User: The target is amino-acid acetyltransferase from Gammaproteobacteria: MHEVKTLKYKQAHLSDLTKILELLETYELPTSDFKDHISNFIVAENNNMIAGVGAFETCGNLGLLRSFAVRQSHKNQGIAEQIFNLVKTKAKDSGINRFYLLTTTASQYFKRLGFTSCNRDDVPSSIKATKQFNELCPSSAVVMVLNL

The starting minibinder is: NLKLTLEEFRRLYPDYTEEDFYIAYALYRYGKRKGMSDEEIKKWLIDNKFTPEVAEFLVEKFKKLQ

The two are predicted to dock like this:
Amino acid sequence: MHEVKTLKYKQAHLSDLTKILELLETYELPTSDFKDHISNFIVAENNNMIAGVGAFETCGNLGLLRSFAVRQSHKNQGIAEQIFNLVKTKAKDSGINRFYLLTTTASQYFKRLGFTSCNRDDVPSSIKATKQFNELCPSSAVVMVLNL
Amino acid sequence: NLKLTLEEFRRLYPDYTEEDFYIAYALYRYGKRKGMSDEEIKKWLIDNKFTPEVAEFLVEKFKKLQ
């Protein structure tokens, strides 16, 4: 690590959408449902570059984490954790008291953030009705939960 | 021009917002840069909760702004 880059963390604005799309597509993450949820995205940026993104989808007083990605060149700098902390704060301010997520590859990471595994039978119907939940292969993804 | 298209859109589809319009425009421009066809972009707008009618209107207008 030869250079510490200063990153600004902010709520996404419409002007960020193209750069968010580029990052999400790099990781083959969903690019649907922006119309109603852009304000729930947090970005980490440096000048004209987005180094990381993360978001949540609102389901009443529940939240579904989505769209977490950090540019490969910026990994292992605490960016995902900082984005998560800001996403958590925004969600709590919006009245959300519990997070869910689905993951195939990052369960150990989210466990360090305080998430625990959850049986799919225990997942609320409002979370089951989301595109994120319905579009994932049930056998390949672990559902995790965090009480806020 | 884009502003005139926005004014027409808002008149025809008053339940949609200015933000909705610019989201659609951003998706259209990004899709074209990535090599998506107008039909693929229309489907993508529908996936983003635009009705088929509105998606078709927007794609037809945006391609004329090139």

Reply: All structures and binding effects discussed here are computed by a model rather than measured.

User: What do the binder mutations Tyr16→Lys and Ala26→Arg do?

Reply: Tyr16, in a loop, rests against target Lys35, while Ala26 in helix 2 grazes target Leu17 and Thr18. Predicted binding is essentially unchanged, so the starting design remains the template. Lys16 makes no lasting contact and Arg26 meets target Leu14, so a loss and a gain may cancel.

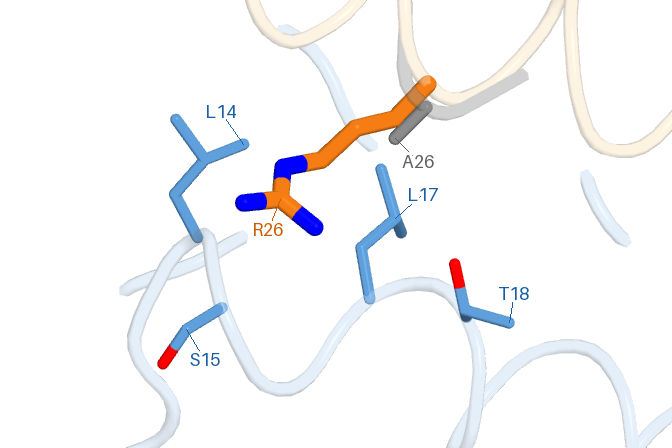
Ala26→Arg near target Leu14, Leu17 and Thr18, with the old side chain gray, the new one orange and target residues blue. Only one of the repeated predictions is pictured each time, with dashes for its possible hydrogen bonds; the description keeps to bonds found in a majority of the models.

User: What about Arg33→Thr with Asn48→Tyr?

Reply: Arg33 in helix 2 forms a salt bridge with target Glu22. Asn48 in helix 3 touches target Ser32 and hydrogen-bonds to the target backbone at Asp33 and Phe34. The pair is predicted to be very harmful, and the binder cannot be placed reliably. Losing either set of polar contacts could be responsible.

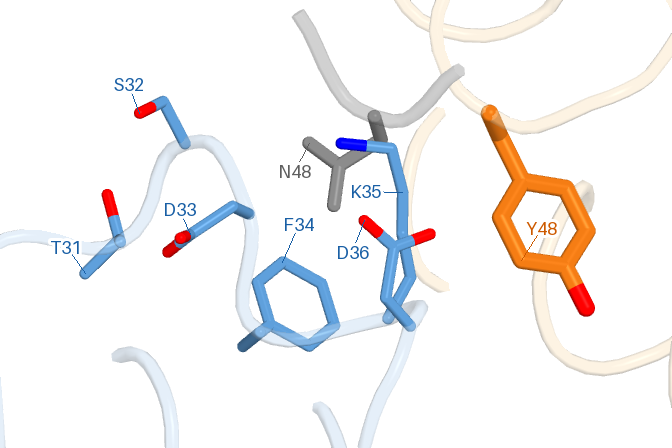
Asn48→Tyr beside target residues Thr31 through Asp36.

User: And Tyr30→Val?

Reply: Tyr30 in helix 2 lies against target Thr18, Leu21, Glu22 and Glu25, hydrogen-bonding to the last. This candidate is predicted to bind more tightly and becomes the template. Val30 keeps all but target Glu25, which binder Lys34 and Trp44 now engage, while a few contacts elsewhere disappear. The smaller side chain may let its neighbors settle closer.

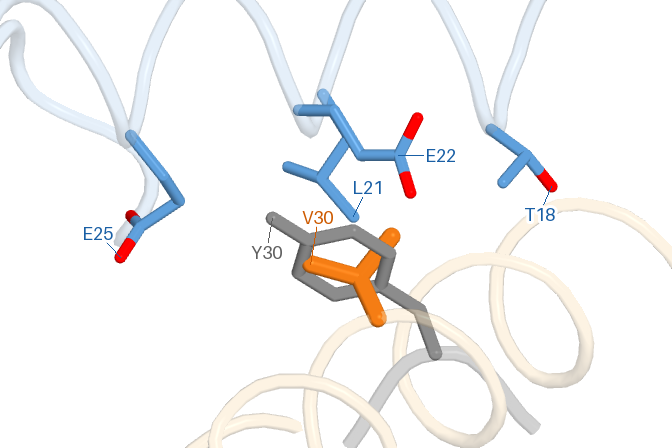
Tyr30→Val among target Thr18, Leu21, Glu22 and Glu25.

User: How do Ala26→Ile, Leu27→Ile, Val30→Arg and Asp47→Ala fare together?

Reply: In helix 2, Ala26 touches target Leu17, Leu27 touches target Leu21, and Val30 covers target Thr18, Leu21 and Glu22. Asp47 in helix 3 meets target Ser32. Predicted binding is greatly reduced, with no dependable arrangement. Crowding along helix 2 is plausible, but no single mutation can be blamed.

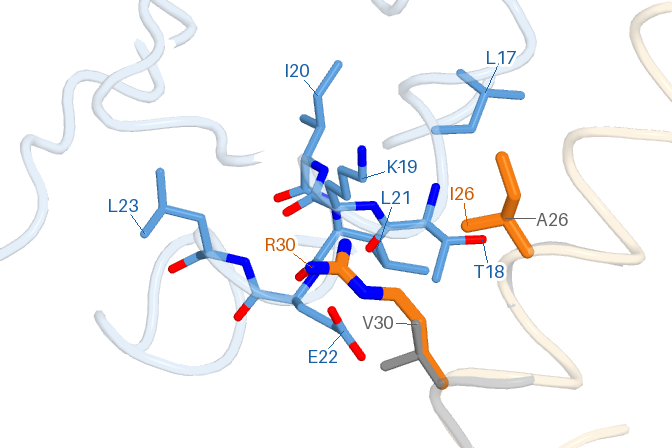
Val30→Arg and Ala26→Ile overlaid on the template's pose, near target Leu17, Thr18, Leu21 and Glu22.

User: What happens with Lys34→Ala, Asp47→Ala, Asn48→Gln and Phe50→Pro?

Reply: Lys34 in helix 2 pairs with target Glu25, and Asp47 touches target Ser32. Asn48 now hydrogen-bonds to the backbone of target Thr31, Phe34 and Lys35, and loop residue Phe50 leans on that same lysine. The modelled interaction gets much weaker, and its geometry becomes uncertain. Disturbing several polar contacts at once may explain this.

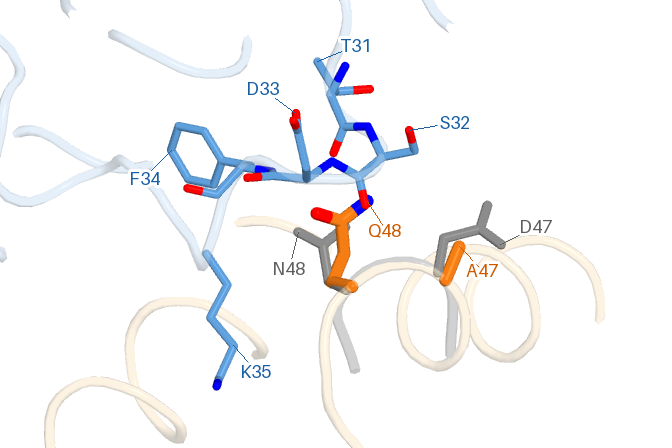
Asn48→Gln and Asp47→Ala overlaid on the template's pose, beside target Thr31 through Lys35.

User: What does Glu19→Leu do?

Reply: Glu19 in helix 2 sits against target Leu14. The mutation is predicted to be helpful and joins the template. Leu19 touches the same residue, and a nonpolar side chain probably suits that leucine better than a charged one.

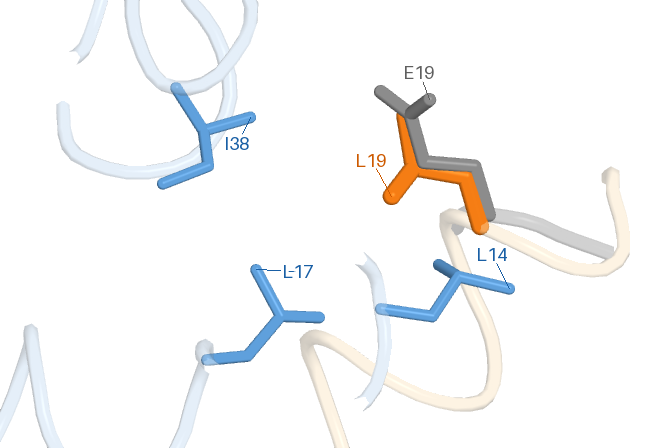
Glu19→Leu near target Leu14, Leu17 and Ile38.

User: And Leu19→Phe?

Reply: Leu19 contacts just target Leu14. The swap is predicted to be harmless but brings no clear gain, so leucine stays. Phe19 also reaches target Leu17 and Ile38, which suggests that being nonpolar matters more here than extra reach.

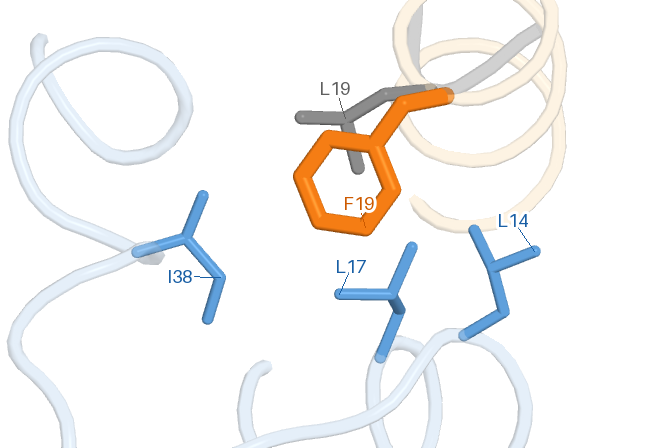
Leu19→Phe near target Leu14, Leu17 and Ile38.

User: What about Arg33→Gln?

Reply: Arg33 makes the salt bridge to target Glu22. This candidate is predicted to bind more weakly. Gln33 still hydrogen-bonds to that glutamate, so the positive charge seems to be what is missed.

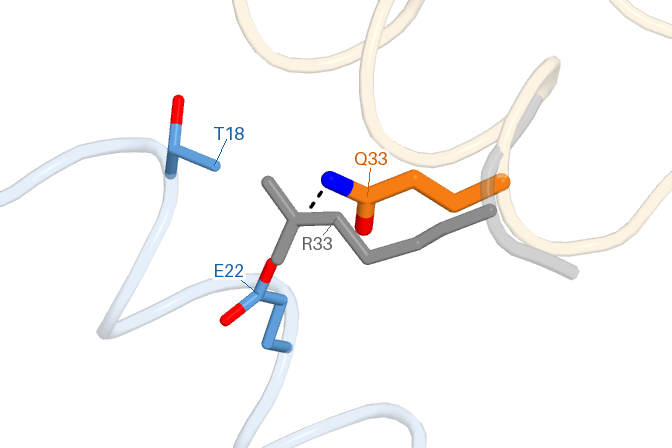
Arg33→Gln beside target Thr18 and Glu22.

User: Suppose the mutations are Asp20→Tyr, Ala26→Gln, Val30→Trp and Asn48→Glu?

Reply: Asp20 in helix 2 forms a salt bridge with target Lys35. Ala26 and Val30 together cover target Leu17, Thr18, Leu21 and Glu22, while Asn48 holds the target backbone. The set is predicted to be very harmful, and no trustworthy complex emerges. Added bulk, the lost charge pair or disrupted hydrogen bonds could each contribute.

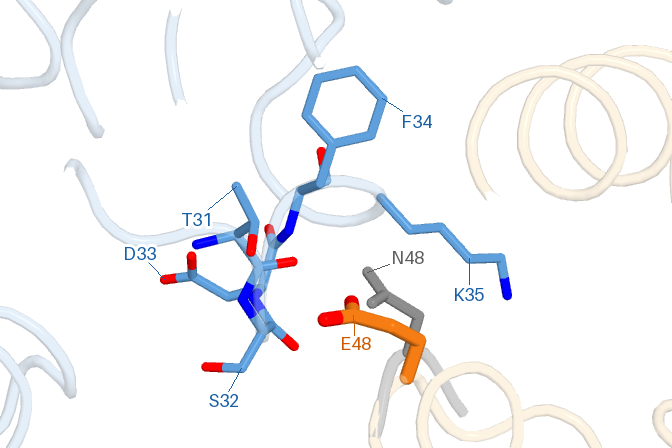
Asn48→Glu overlaid on the template's pose, beside target Thr31 through Lys35.

User: How about Leu19→Lys, Leu27→Ile, Val30→Arg and Lys49→Gly?

Reply: Leu19 touches target Leu14, Leu27 and Val30 share target Leu21, and loop residue Lys49 pairs with target Asp36. Predicted binding is sharply reduced, and the new contacts cannot be assigned. Placing charges against leucines while removing a salt bridge is a likely cause, though the effects cannot be separated.

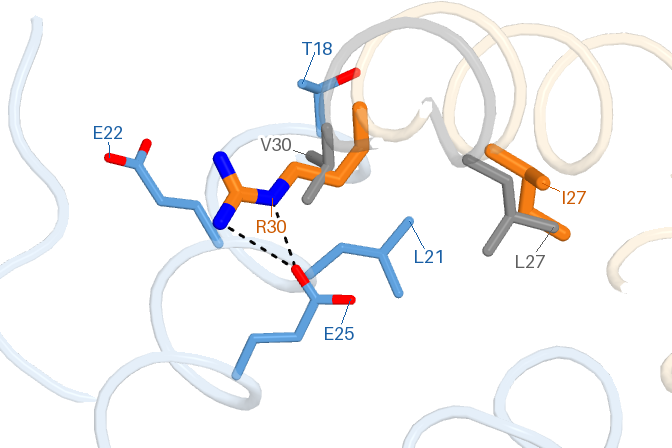
Val30→Arg and Leu27→Ile near target Thr18, Leu21, Glu22 and Glu25.

User: What do Lys34→Arg and Met36→Lys do?

Reply: Lys34 pairs with target Glu25, while loop residue Met36 has no lasting target contact. The modelled interaction gets stronger, and both mutations enter the template. Arg34 stays against target Glu25, forms a salt bridge with target Glu22 and hydrogen-bonds to target Thr26. Lys36 only brushes target Glu25, and binder Leu19 and Ala26 lose some packing. More extensive contact between basic side chains and this acidic patch probably helps.

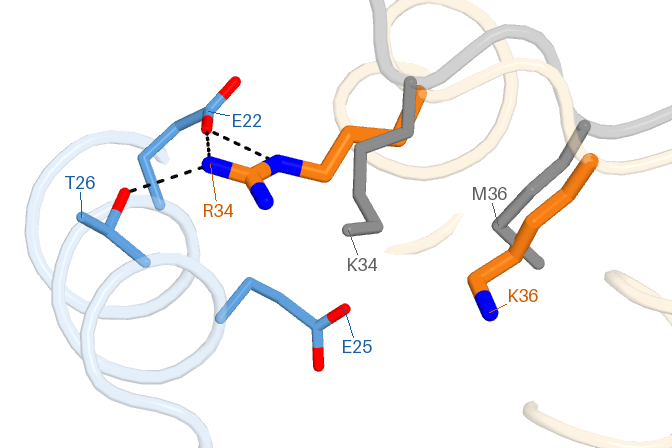
Lys34→Arg and Met36→Lys near target Glu22, Glu25 and Thr26.

User: And Lys32→Arg?

Reply: Lys32 in helix 2 does not consistently touch the target. Predicted binding is about unchanged, and the template keeps lysine. Arg32 finds no partner either, presumably because it lies outside the interface.

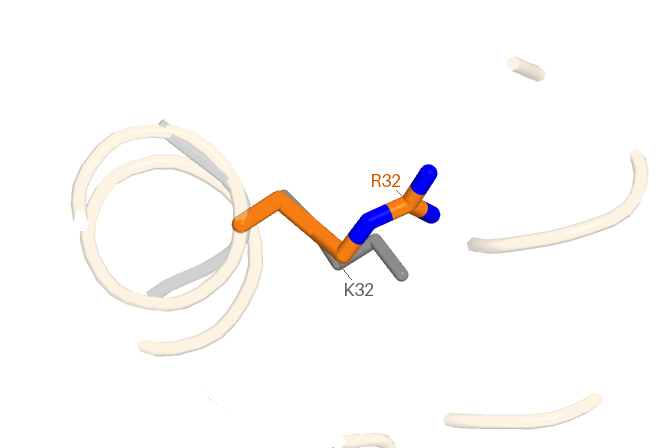
Lys32→Arg, with no target residue close enough to draw.

User: What happens with Val30→Asn?

Reply: Val30 nestles among target Thr18, Leu21 and Glu22. The candidate is predicted to bind far more weakly, with no convincing placement. Asparagine is similar in size, so its polarity or shape probably suits this spot poorly.

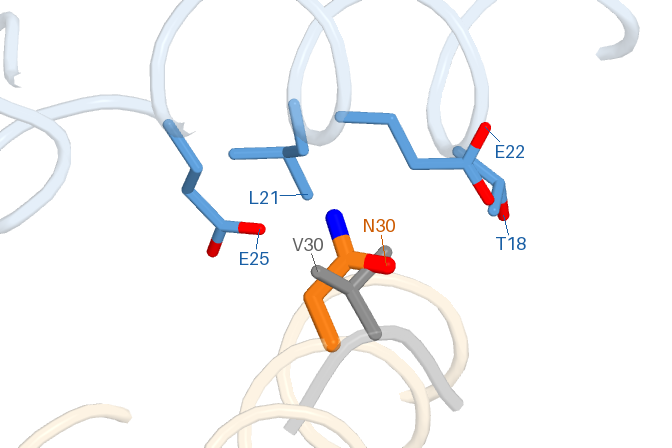
Val30→Asn among target Thr18, Leu21, Glu22 and Glu25.

User: What about Ile23→Asp?

Reply: Ile23 in helix 2 lies along target Lys35. The mutation is predicted to be very harmful and leaves the binder's position unresolved. Although aspartate can pair with lysine, this site appears to need nonpolar packing, perhaps against the lysine's hydrocarbon stem.

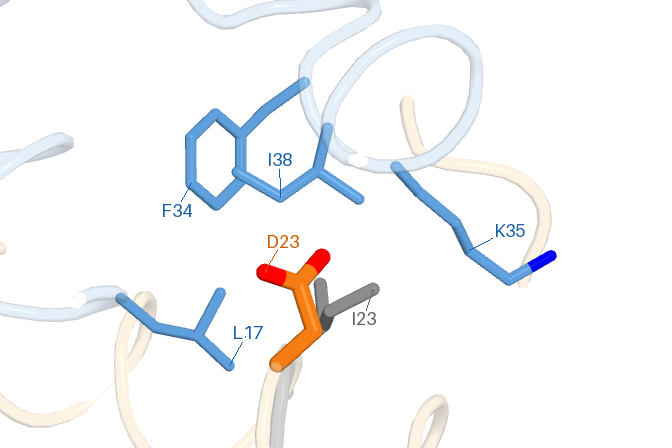
Ile23→Asp overlaid on the template's pose, near target Leu17, Phe34, Lys35 and Ile38.

User: And Val30→Ala?

Reply: Val30 again starts against target Thr18, Leu21 and Glu22. The modelled interaction gets much weaker, and no reliable contacts can be read. Alanine is nonpolar but probably too small to fill the space.

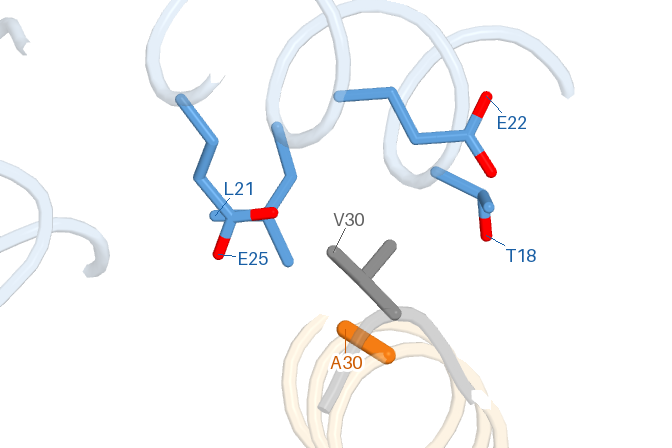
Val30→Ala among target Thr18, Leu21, Glu22 and Glu25.

User: How do Asp15→Gly, Leu27→Phe, Arg29→Glu and Trp44→Gln fare?

Reply: Loop residue Asp15 has no stable target contact, Leu27 touches target Leu21, and Arg29 in helix 2 skims target Thr18. Trp44 in helix 3 covers target Leu21, Glu25 and Thr31, hydrogen-bonding to the threonine. Predicted binding is improved, making this candidate the template.

Phe27 spans target Leu21, Thr31 and Phe34, Glu29 hydrogen-bonds to target Thr18, and Gly15 stays unengaged. Target Glu25 gains a hydrogen bond from binder Gln44 and a salt bridge from binder Lys36, though binder Arg34 loses its bridge to target Glu22. The phenylalanine may fill space the tryptophan vacates, but no mutation can be credited alone.

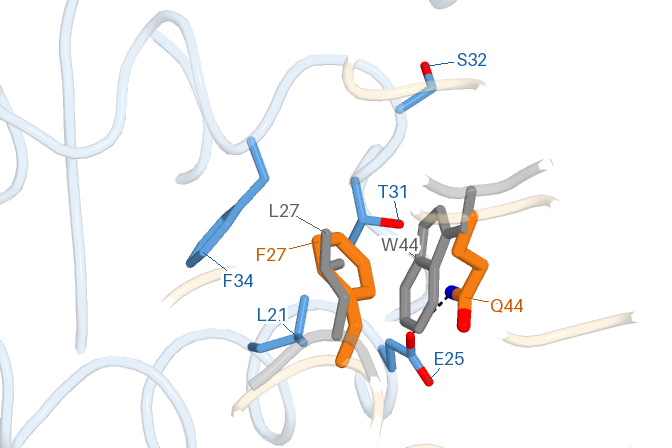
Trp44→Gln and Leu27→Phe near target Leu21, Glu25, Thr31 and Phe34.

User: Which design is best overall, and what does this target want?

Reply: That last candidate is best, and is predicted to bind far more tightly than the start. It carries Asp15→Gly, Glu19→Leu, Leu27→Phe, Arg29→Glu, Tyr30→Val, Lys34→Arg, Met36→Lys and Trp44→Gln.

Its sequence is: NLKLTLEEFRRLYPGYTELDFYIAYAFYEVGKRRGKSDEEIKKQLIDNKFTPEVAEFLVEKFKKLQ

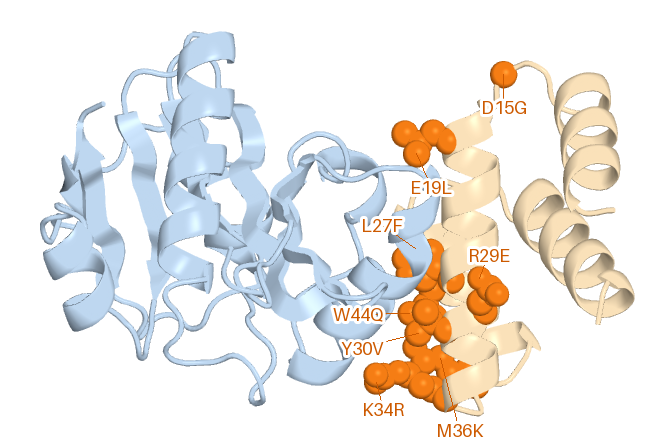
The final complex, with the target pale blue, the binder pale orange and side chains that differ from the start as orange spheres.

The predictions favor a nonpolar face on binder helix 2 against target Leu14, Leu17, Leu21 and Phe34. That means leucine or phenylalanine at 19, isoleucine at 23 and valine at 30, with phenylalanine at 27 supported only in combination.

Around that face, they favor complementary charges: binder Arg33, Arg34 and Lys36 toward target Glu22 and Glu25, binder Asp20 toward target Lys35, and binder Lys49 toward target Asp36. Binder Asn48 supplies hydrogen bonds to the target backbone. Among these polar residues, only Arg33 has its value shown by a single mutation.

In the binder, the predictions argue against an acidic residue at 19 or 23, losing the charge at 33, and making position 30 polar, tiny or bulky.